# Designing a nanobody against NMB0681

The target is the putative sulfur carrier protein NMB0681 from Neisseria meningitidis serogroup B.

Target sequence: MNSETLDVTGLKCPLPILRAKKALAQMQQGDVLTVLATDGGAPGDFEAFCRQTGHVLLDASEQDGVFTLVVQHK

Starting nanobody, numbered sequentially along the chain: QVQLVETGGGLVQPGGSLRLSCTASGYTFSKHSMNWVRQAPGKGLEWLSGISMSGGSAYYVDSVKGRFTISRDNAKNTLYLQMNSLQPDDTAVYFCARGIRYIGGELHADYWGQGTQVTVSS

Here is the predicted structure of the unmutated complex.
């Protein structure tokens, strides 16, 4: 199980999702991608993305305007 | 100052049900997804279920799908796990957890509760 961090702070929809999709495409089942984002829509976007793709949104949080979104590759 | 307190564990017969609660304090509950994790006797930590900040999305490990339901009430700062069709191999200490991460393939969390014992036995 590999773990990677993707910093997409400062980027707006749809860029955080597109970057996460690209990163996940280079990963294998069970690998974990931690995404840092500031777009206010990011939590909802990642919920929908994970629901549609089968990836698991293991964790999501917000602190000081920064969202941390932990995605496990299906 | 972050505190997570689990309640609702106990002894049940096979096929029985329990509802676990986790009361959170010391942080803005609605700004964090939440998780249930268990540890069976002599076993490692097993992630069971997670729920989004709003409660709109829920995720489960395959072994509990259809039997367990995670939910949350952000107005009450409380996380729930409804457990149905319990079997002896569900016997474990159940933890409420925030900030799930994998480090070197091992399950970690930023914060854990003290745990609540669930025992399924005749």
């Amino acid at each position: 199980m590999n773990s990677e961090t993707l910093d997409v702070t400062g980027l707006k929809c749809p860029l955080p999702i597109l970057r996460a999709k690209k990163a996940l495409a280079q990963m294998q089942q069970g690998d974990v991608l931690t995404v840092l984002a500031t777009d206010g829509g990011a939590p909802g976007d990642f919920e929908a993305f994970c629901r549609q793709t089968g990836h698991v949104l293991l964790d999501a949080s917000e602190q000081d305007g920064v969202f941390t979104l932990v995605v496990q590759h299906k | 100052q972050v505190q997570l307190v689990e309640t609702g564990g106990g002894l049940v017969q096979p096929g029985g049900s329990l509802r676990l609660s986790c009361t959170a304090s010391g942080y803005t509950f609605s700004k964090h997804s939440m998780n249930w994790v268990r540890q069976a006797p002599g076993k490692g930590l097993e992630w069971l279920s997670g729920i989004s900040m709003s409660g709109g999305s829920a995720y489960y490990v395959d072994s509990v799908k259809g039997r367990f339901t995670i939910s949350r009430d952000n107005a009450k700062n409380t996380l729930y796990l409804q457990m149905n069709s319990l079997q002896p191999d569900d016997t474990a200490v159940y933890f409420c957890a925030r900030g799930i991460r994998y480090i070197g393939g091992e399950l970690h969390a930023d914060y854990w509760g003290q745990g609540t014992q669930v025992t399924v036995s005749s």

All structures and binding effects here are computed rather than measured, so they may be mistaken.

1. The first variant has arginine in place of Lys31, in the binder's CDR1, and scores below the starting design. Lys31 rests against target Glu62, and their backbones share a hydrogen bond. With arginine, the nanobody cannot be placed on the target with confidence. Both residues are positive and have the same backbone groups, so the old contacts do not explain the loss. The starting sequence remains the working design.

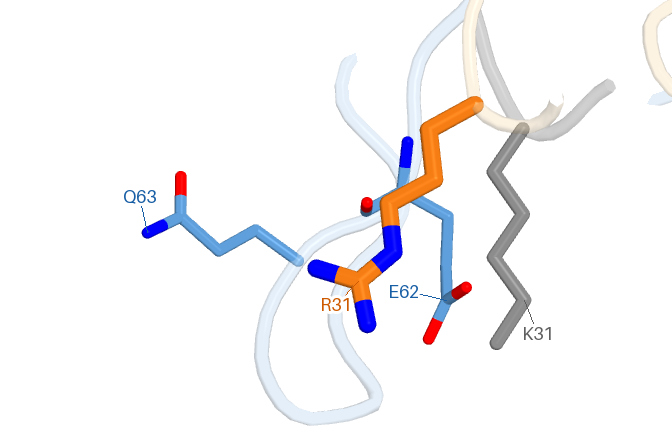
Arginine in place of Lys31 near target Glu62 and Gln63, with the old side chain gray, the new one orange and target residues blue. Dashes in these pictures mark polar contacts in a single prediction; the text goes by what most predictions agree on, which may be fewer bonds.

2. Three CDR3 swaps come together: methionine in place of Ile100, isoleucine in place of Tyr102 and arginine in place of Gly104. The variant is predicted to bind more tightly and becomes the working design. Binder position 100 keeps its backbone hydrogen bond to target Asp59. Ile102 touches target Met1, Val32 and Leu58, as the tyrosine did, and position 104 has no lasting contact before or after. A compact aliphatic side chain may suit that nonpolar patch, but no single swap can be credited.

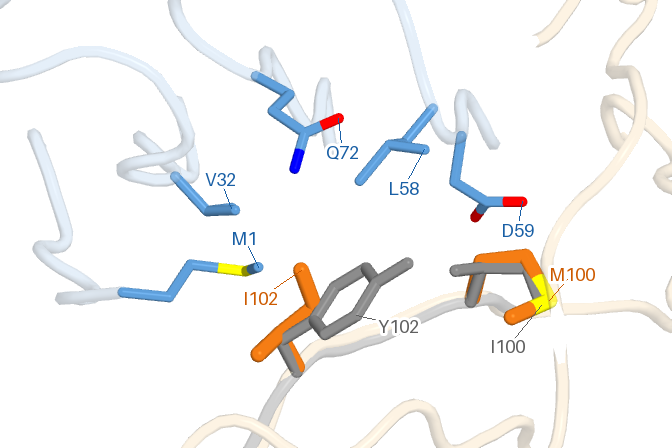
Isoleucine in place of Tyr102 and methionine in place of Ile100, with target Met1, Val32, Leu58, Asp59 and Gln72.

3. With isoleucine in place of Ser33 in CDR1, the nanobody scores above the working design. The serine hydrogen-bonds to target Asp59 and the backbone of Ala60. Isoleucine gives up those bonds and lies along a longer stretch of the target strand, from Leu57 through Ala60. Elsewhere, binder Ser52 gains a hydrogen bond to target Glu47, while binder Lys31 loses its backbone bond to target Glu62, and binder His32 and Met53 leave target Ser61 and Pro43. Covering the strand with a nonpolar side chain appears to outweigh these losses, and the swap is kept.

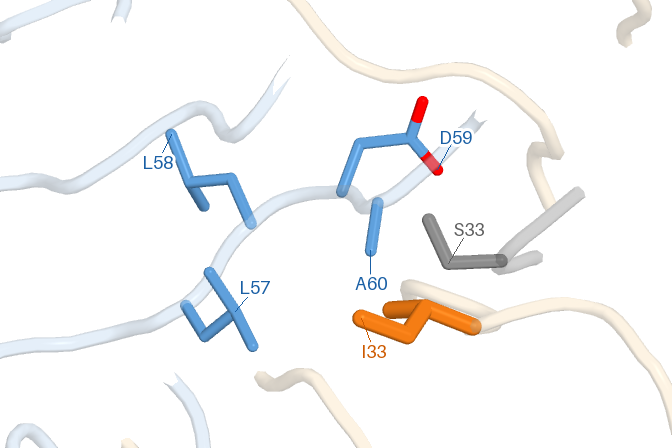
Isoleucine in place of Ser33, beside target Leu57, Leu58, Asp59 and Ala60.

4. Histidine in place of Ser52, in CDR2, gives a variant predicted to bind more weakly. The histidine still touches Glu47 on the target's helix, but the serine's hydrogen bond to it is gone. Although histidine can donate such a bond, its bulkier ring probably cannot put a donor where the short hydroxyl sits. Ser52 stays.

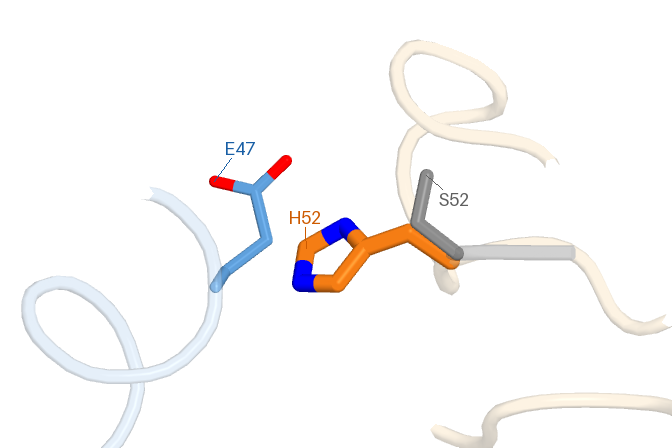
Histidine in place of Ser52, next to target Glu47.

5. The next variant combines asparagine in place of Ser52, tryptophan in place of Tyr59 and lysine in place of Gly99, and it scores far below the working design. Beforehand, binder Ser52 bonds to target Glu47, binder Tyr59 lies against target Cys50, His55, Val56 and Leu57, and binder Gly99 just grazes target Asp59. Afterward, no reliable binding arrangement emerges. Every swap adds bulk at the interface, so crowding is plausible, though the blame cannot be divided. None is carried forward.

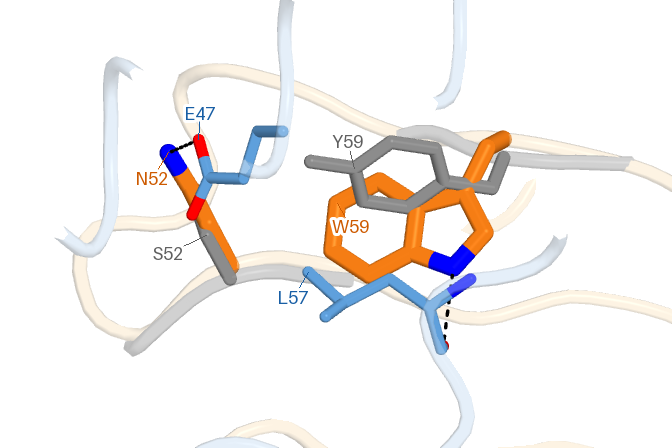
Tryptophan in place of Tyr59 and asparagine in place of Ser52 near target Glu47 and Leu57, with the old binder laid onto the new pose.

6. Putting tryptophan in place of Ile102 yields a nanobody predicted to bind far more weakly. In the working design, this isoleucine sits against target Met1 and Val32. The variant's placement is too uncertain to read contacts from, but the rigid double ring may be too large for this patch. Being hydrophobic does not by itself make a side chain fit a hydrophobic surface. Ile102 is retained.

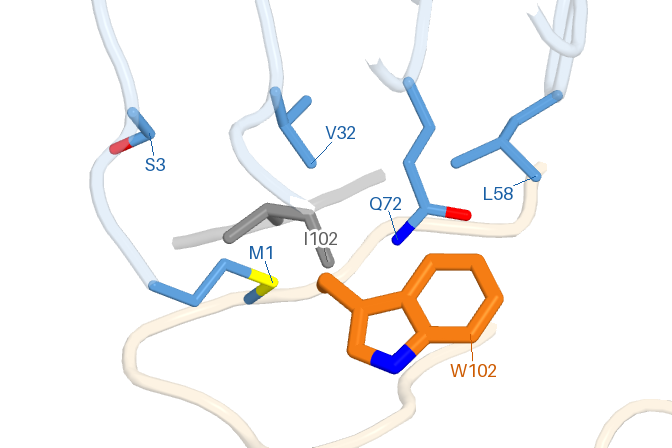
Tryptophan in place of Ile102, with target Met1, Ser3, Val32, Leu58 and Gln72.

7. A variant with glutamine in place of Ala58, in the binder's CDR2, scores above the working design and replaces it. Neither residue makes a consistent contact with the target, so the contacts leave the gain unexplained. An indirect effect on the neighboring binder residues Ser57 and Tyr59, which do touch the target, is only a guess.

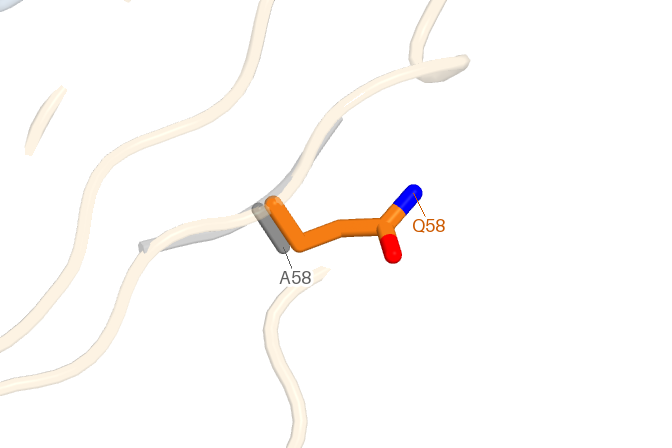
Glutamine in place of Ala58, with no target residue close enough to be drawn.

8. With tyrosine in place of Ser57, also in CDR2, the design is predicted to bind more weakly. The serine hydrogen-bonds to target Glu47. Tyrosine leans on target Glu47 and Arg51 without making that bond, and binder Tyr59 loses touch with target Cys50. As at binder position 52, a ring seems a poor exchange for a small hydroxyl beside this charged part of the helix. The swap is dropped.

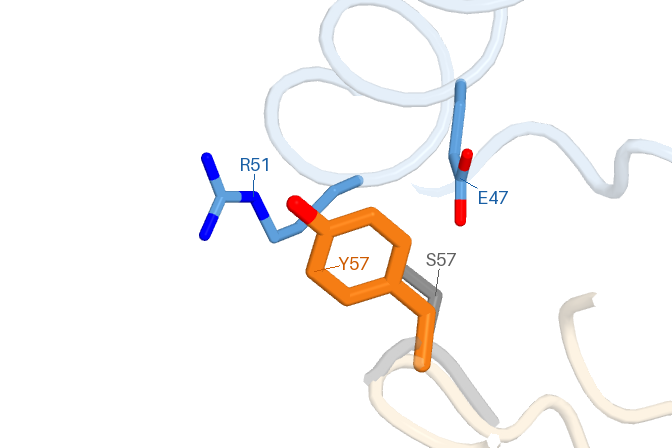
Tyrosine in place of Ser57, beside target Glu47 and Arg51.

9. Methionine in place of Ile33, isoleucine in place of Ser57 and leucine in place of Met100 together score far below the working design. Before the swaps, binder Ile33 covers target Leu57 through Ala60, binder Ser57 bonds to target Glu47, and binder Met100 touches target Leu58. The variant has no trustworthy modelled complex. It removes a hydroxyl and reshapes nonpolar side chains along the target strand, and any of these changes could be responsible. The working design is unchanged.

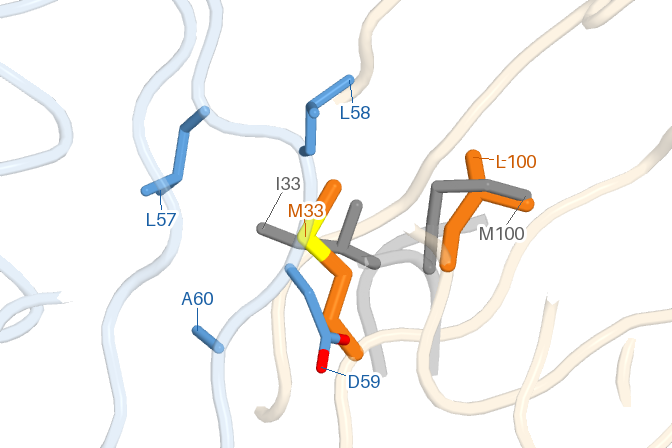
Methionine in place of Ile33 and leucine in place of Met100, with target Leu57, Leu58, Asp59 and Ala60.

10. The nanobody with glycine in place of Ser52 is predicted to bind far more weakly. Glycine has no hydroxyl to offer target Glu47 and holds no steady contact. Binder Ile33 also loses target Leu58 and Ala60, while binder Asp62 gains a hydrogen bond to target Gln29. These distant changes suggest that the nanobody shifts, perhaps because glycine loosens CDR2. Since both a larger and a smaller residue fare worse, serine's size may matter along with its hydroxyl. It stays.

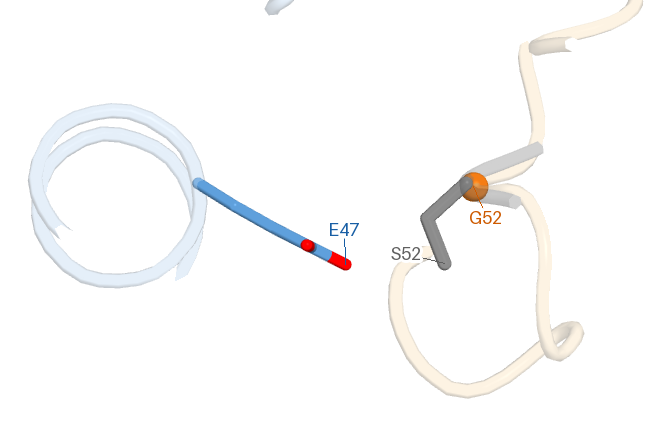
Glycine in place of Ser52, near target Glu47.

11. Isoleucine in place of Met100 restores the starting residue and scores slightly above the working design. Either side chain touches target Leu58, and the difference appears next door, where binder Arg101 gains a salt bridge with target Asp59 and a hydrogen bond to target Ser61. Isoleucine branches close to the backbone and may hold CDR3 in a shape that presents the arginine. The small gain also hints that methionine was not what helped in variant 2. Ile100 is carried forward.

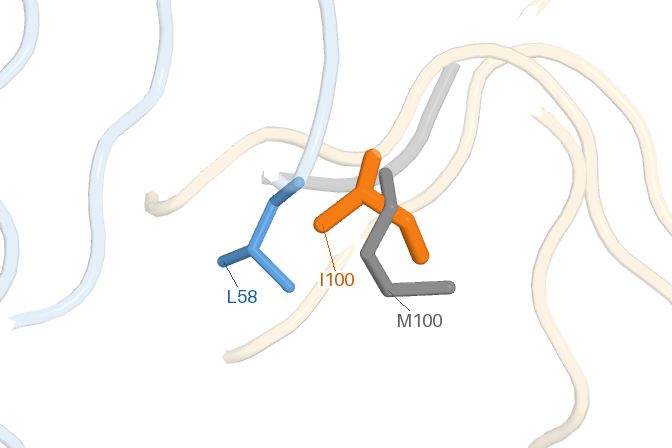
Isoleucine in place of Met100, beside target Leu58.

12. With phenylalanine in place of Ile102, the variant is predicted to bind more weakly. The isoleucine contacts target Met1, Ser3 and Val32, whereas the ring contacts target Met1, Val32 and Leu58. Binder Arg101 loses both its salt bridge to target Asp59 and its bond to target Ser61. The ring finds nonpolar partners, but fitting it in may pull the neighboring arginine out of position. The working design keeps isoleucine.

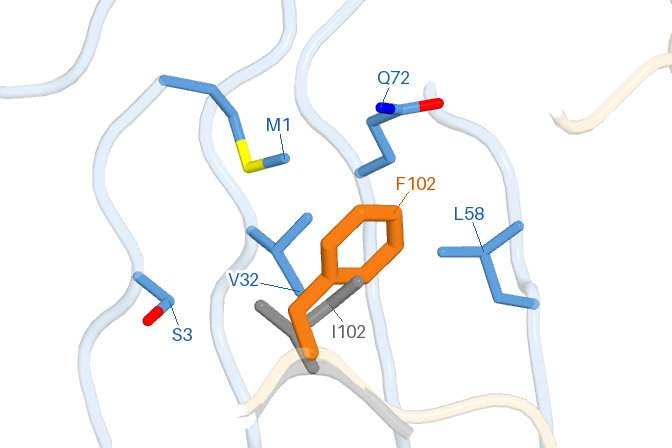
Phenylalanine in place of Ile102, with target Met1, Ser3, Val32, Leu58 and Gln72.

13. Lysine in place of Asp110, in CDR3, scores about level with the working design. Neither residue steadily touches the target, which may be why reversing the charge matters so little. Binder Asp62 gains a hydrogen bond to target Gln29, and binder Arg101 reaches target Thr68. Meanwhile, binder Ser52 loses its bond to target Glu47, and binder Tyr59 leaves target Cys50. These changes may cancel, which cautions against treating the Ser52 bond as indispensable. The swap is not adopted.

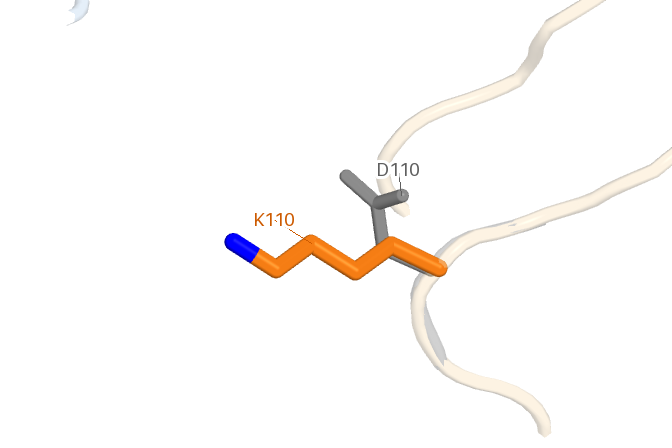
Lysine in place of Asp110, with no target residue near enough to show.

14. A nanobody carrying histidine in place of Ile33 scores far below the working design. The isoleucine spans target Leu57 through Ala60, and with histidine no binding mode is predicted with confidence. A flat, polar ring probably cannot match the fit of a branched hydrocarbon against this strand, a reading consistent with isoleucine's earlier advantage over serine. Ile33 remains.

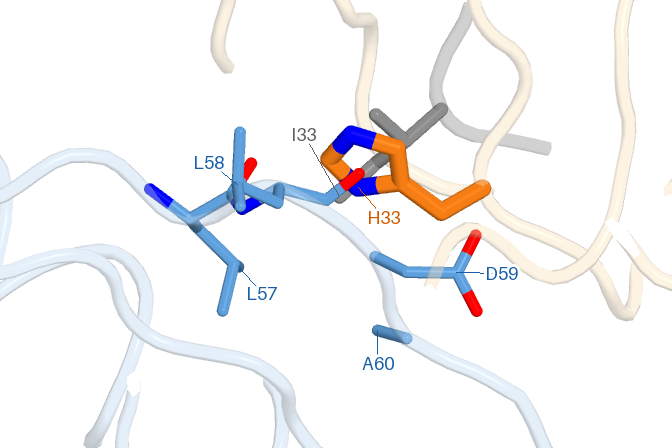
Histidine in place of Ile33, beside target Leu57, Leu58, Asp59 and Ala60.

15. Leucine in place of Ile102 produces a variant predicted to bind more weakly. Leucine keeps target Val32 but exchanges target Met1 and Ser3 for Asn2. Binder Ser52 and Ser57 settle against target Glu47, yet binder Arg101 again loses its links to target Asp59 and Ser61. Leucine and isoleucine are isomers, so the likely cause is shape: branching next to the backbone may both fit the patch and help position the arginine. The swap is set aside.

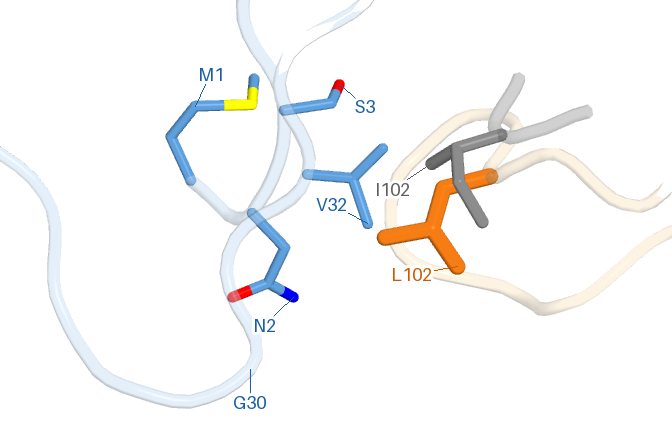
Leucine in place of Ile102, with target Met1, Asn2, Ser3, Gly30 and Val32.

The best design overall is variant 11: QVQLVETGGGLVQPGGSLRLSCTASGYTFSKHIMNWVRQAPGKGLEWLSGISMSGGSQYYVDSVKGRFTISRDNAKNTLYLQMNSLQPDDTAVYFCARGIRIIRGELHADYWGQGTQVTVSS

It carries isoleucine in place of Ser33, glutamine in place of Ala58, isoleucine in place of Tyr102 and arginine in place of Gly104. It is predicted to bind far more tightly than the starting nanobody, and its interface is modelled with moderate confidence.

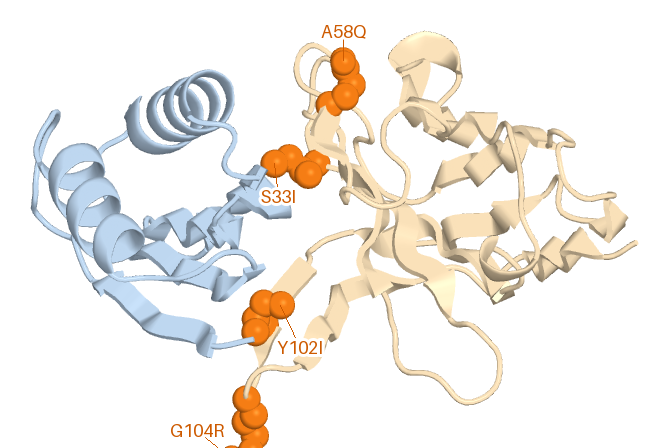
The whole final complex, with the target pale blue, the binder pale orange and the side chains that differ from the start as orange spheres.

The predictions favor a binder that covers the target strand from Val56 to Ala60 with well-fitted, largely nonpolar side chains. Isoleucine is the best residue tried at binder position 33, and it has a slight edge over methionine at position 100, against target Leu58. Binder Trp47 and Tyr59 extend the cover over target Val56 and its neighbors, and binder Asn35 hydrogen-bonds to the backbone of target Leu58, though none of these three is tested alone. At the patch around target Met1, Ser3 and Val32, the preference is for isoleucine at binder position 102.

Around that core, the predictions favor specific polar partners: small serines at binder positions 52 and 57 near target Glu47, and a CDR3 shape that lets Arg101 reach target Asp59 and Ser61. Glutamine is favored at binder position 58 for reasons the contacts do not reveal. The swaps to avoid in the binder are histidine at 33 or 52, glycine at 52, tyrosine at 57, and tryptophan, phenylalanine or leucine at 102, along with arginine at 31, at least in the starting design. Against this target, a larger or merely similar side chain often scores below the one it replaces, so each swap is best judged by its shape and by what happens to its neighbors' contacts.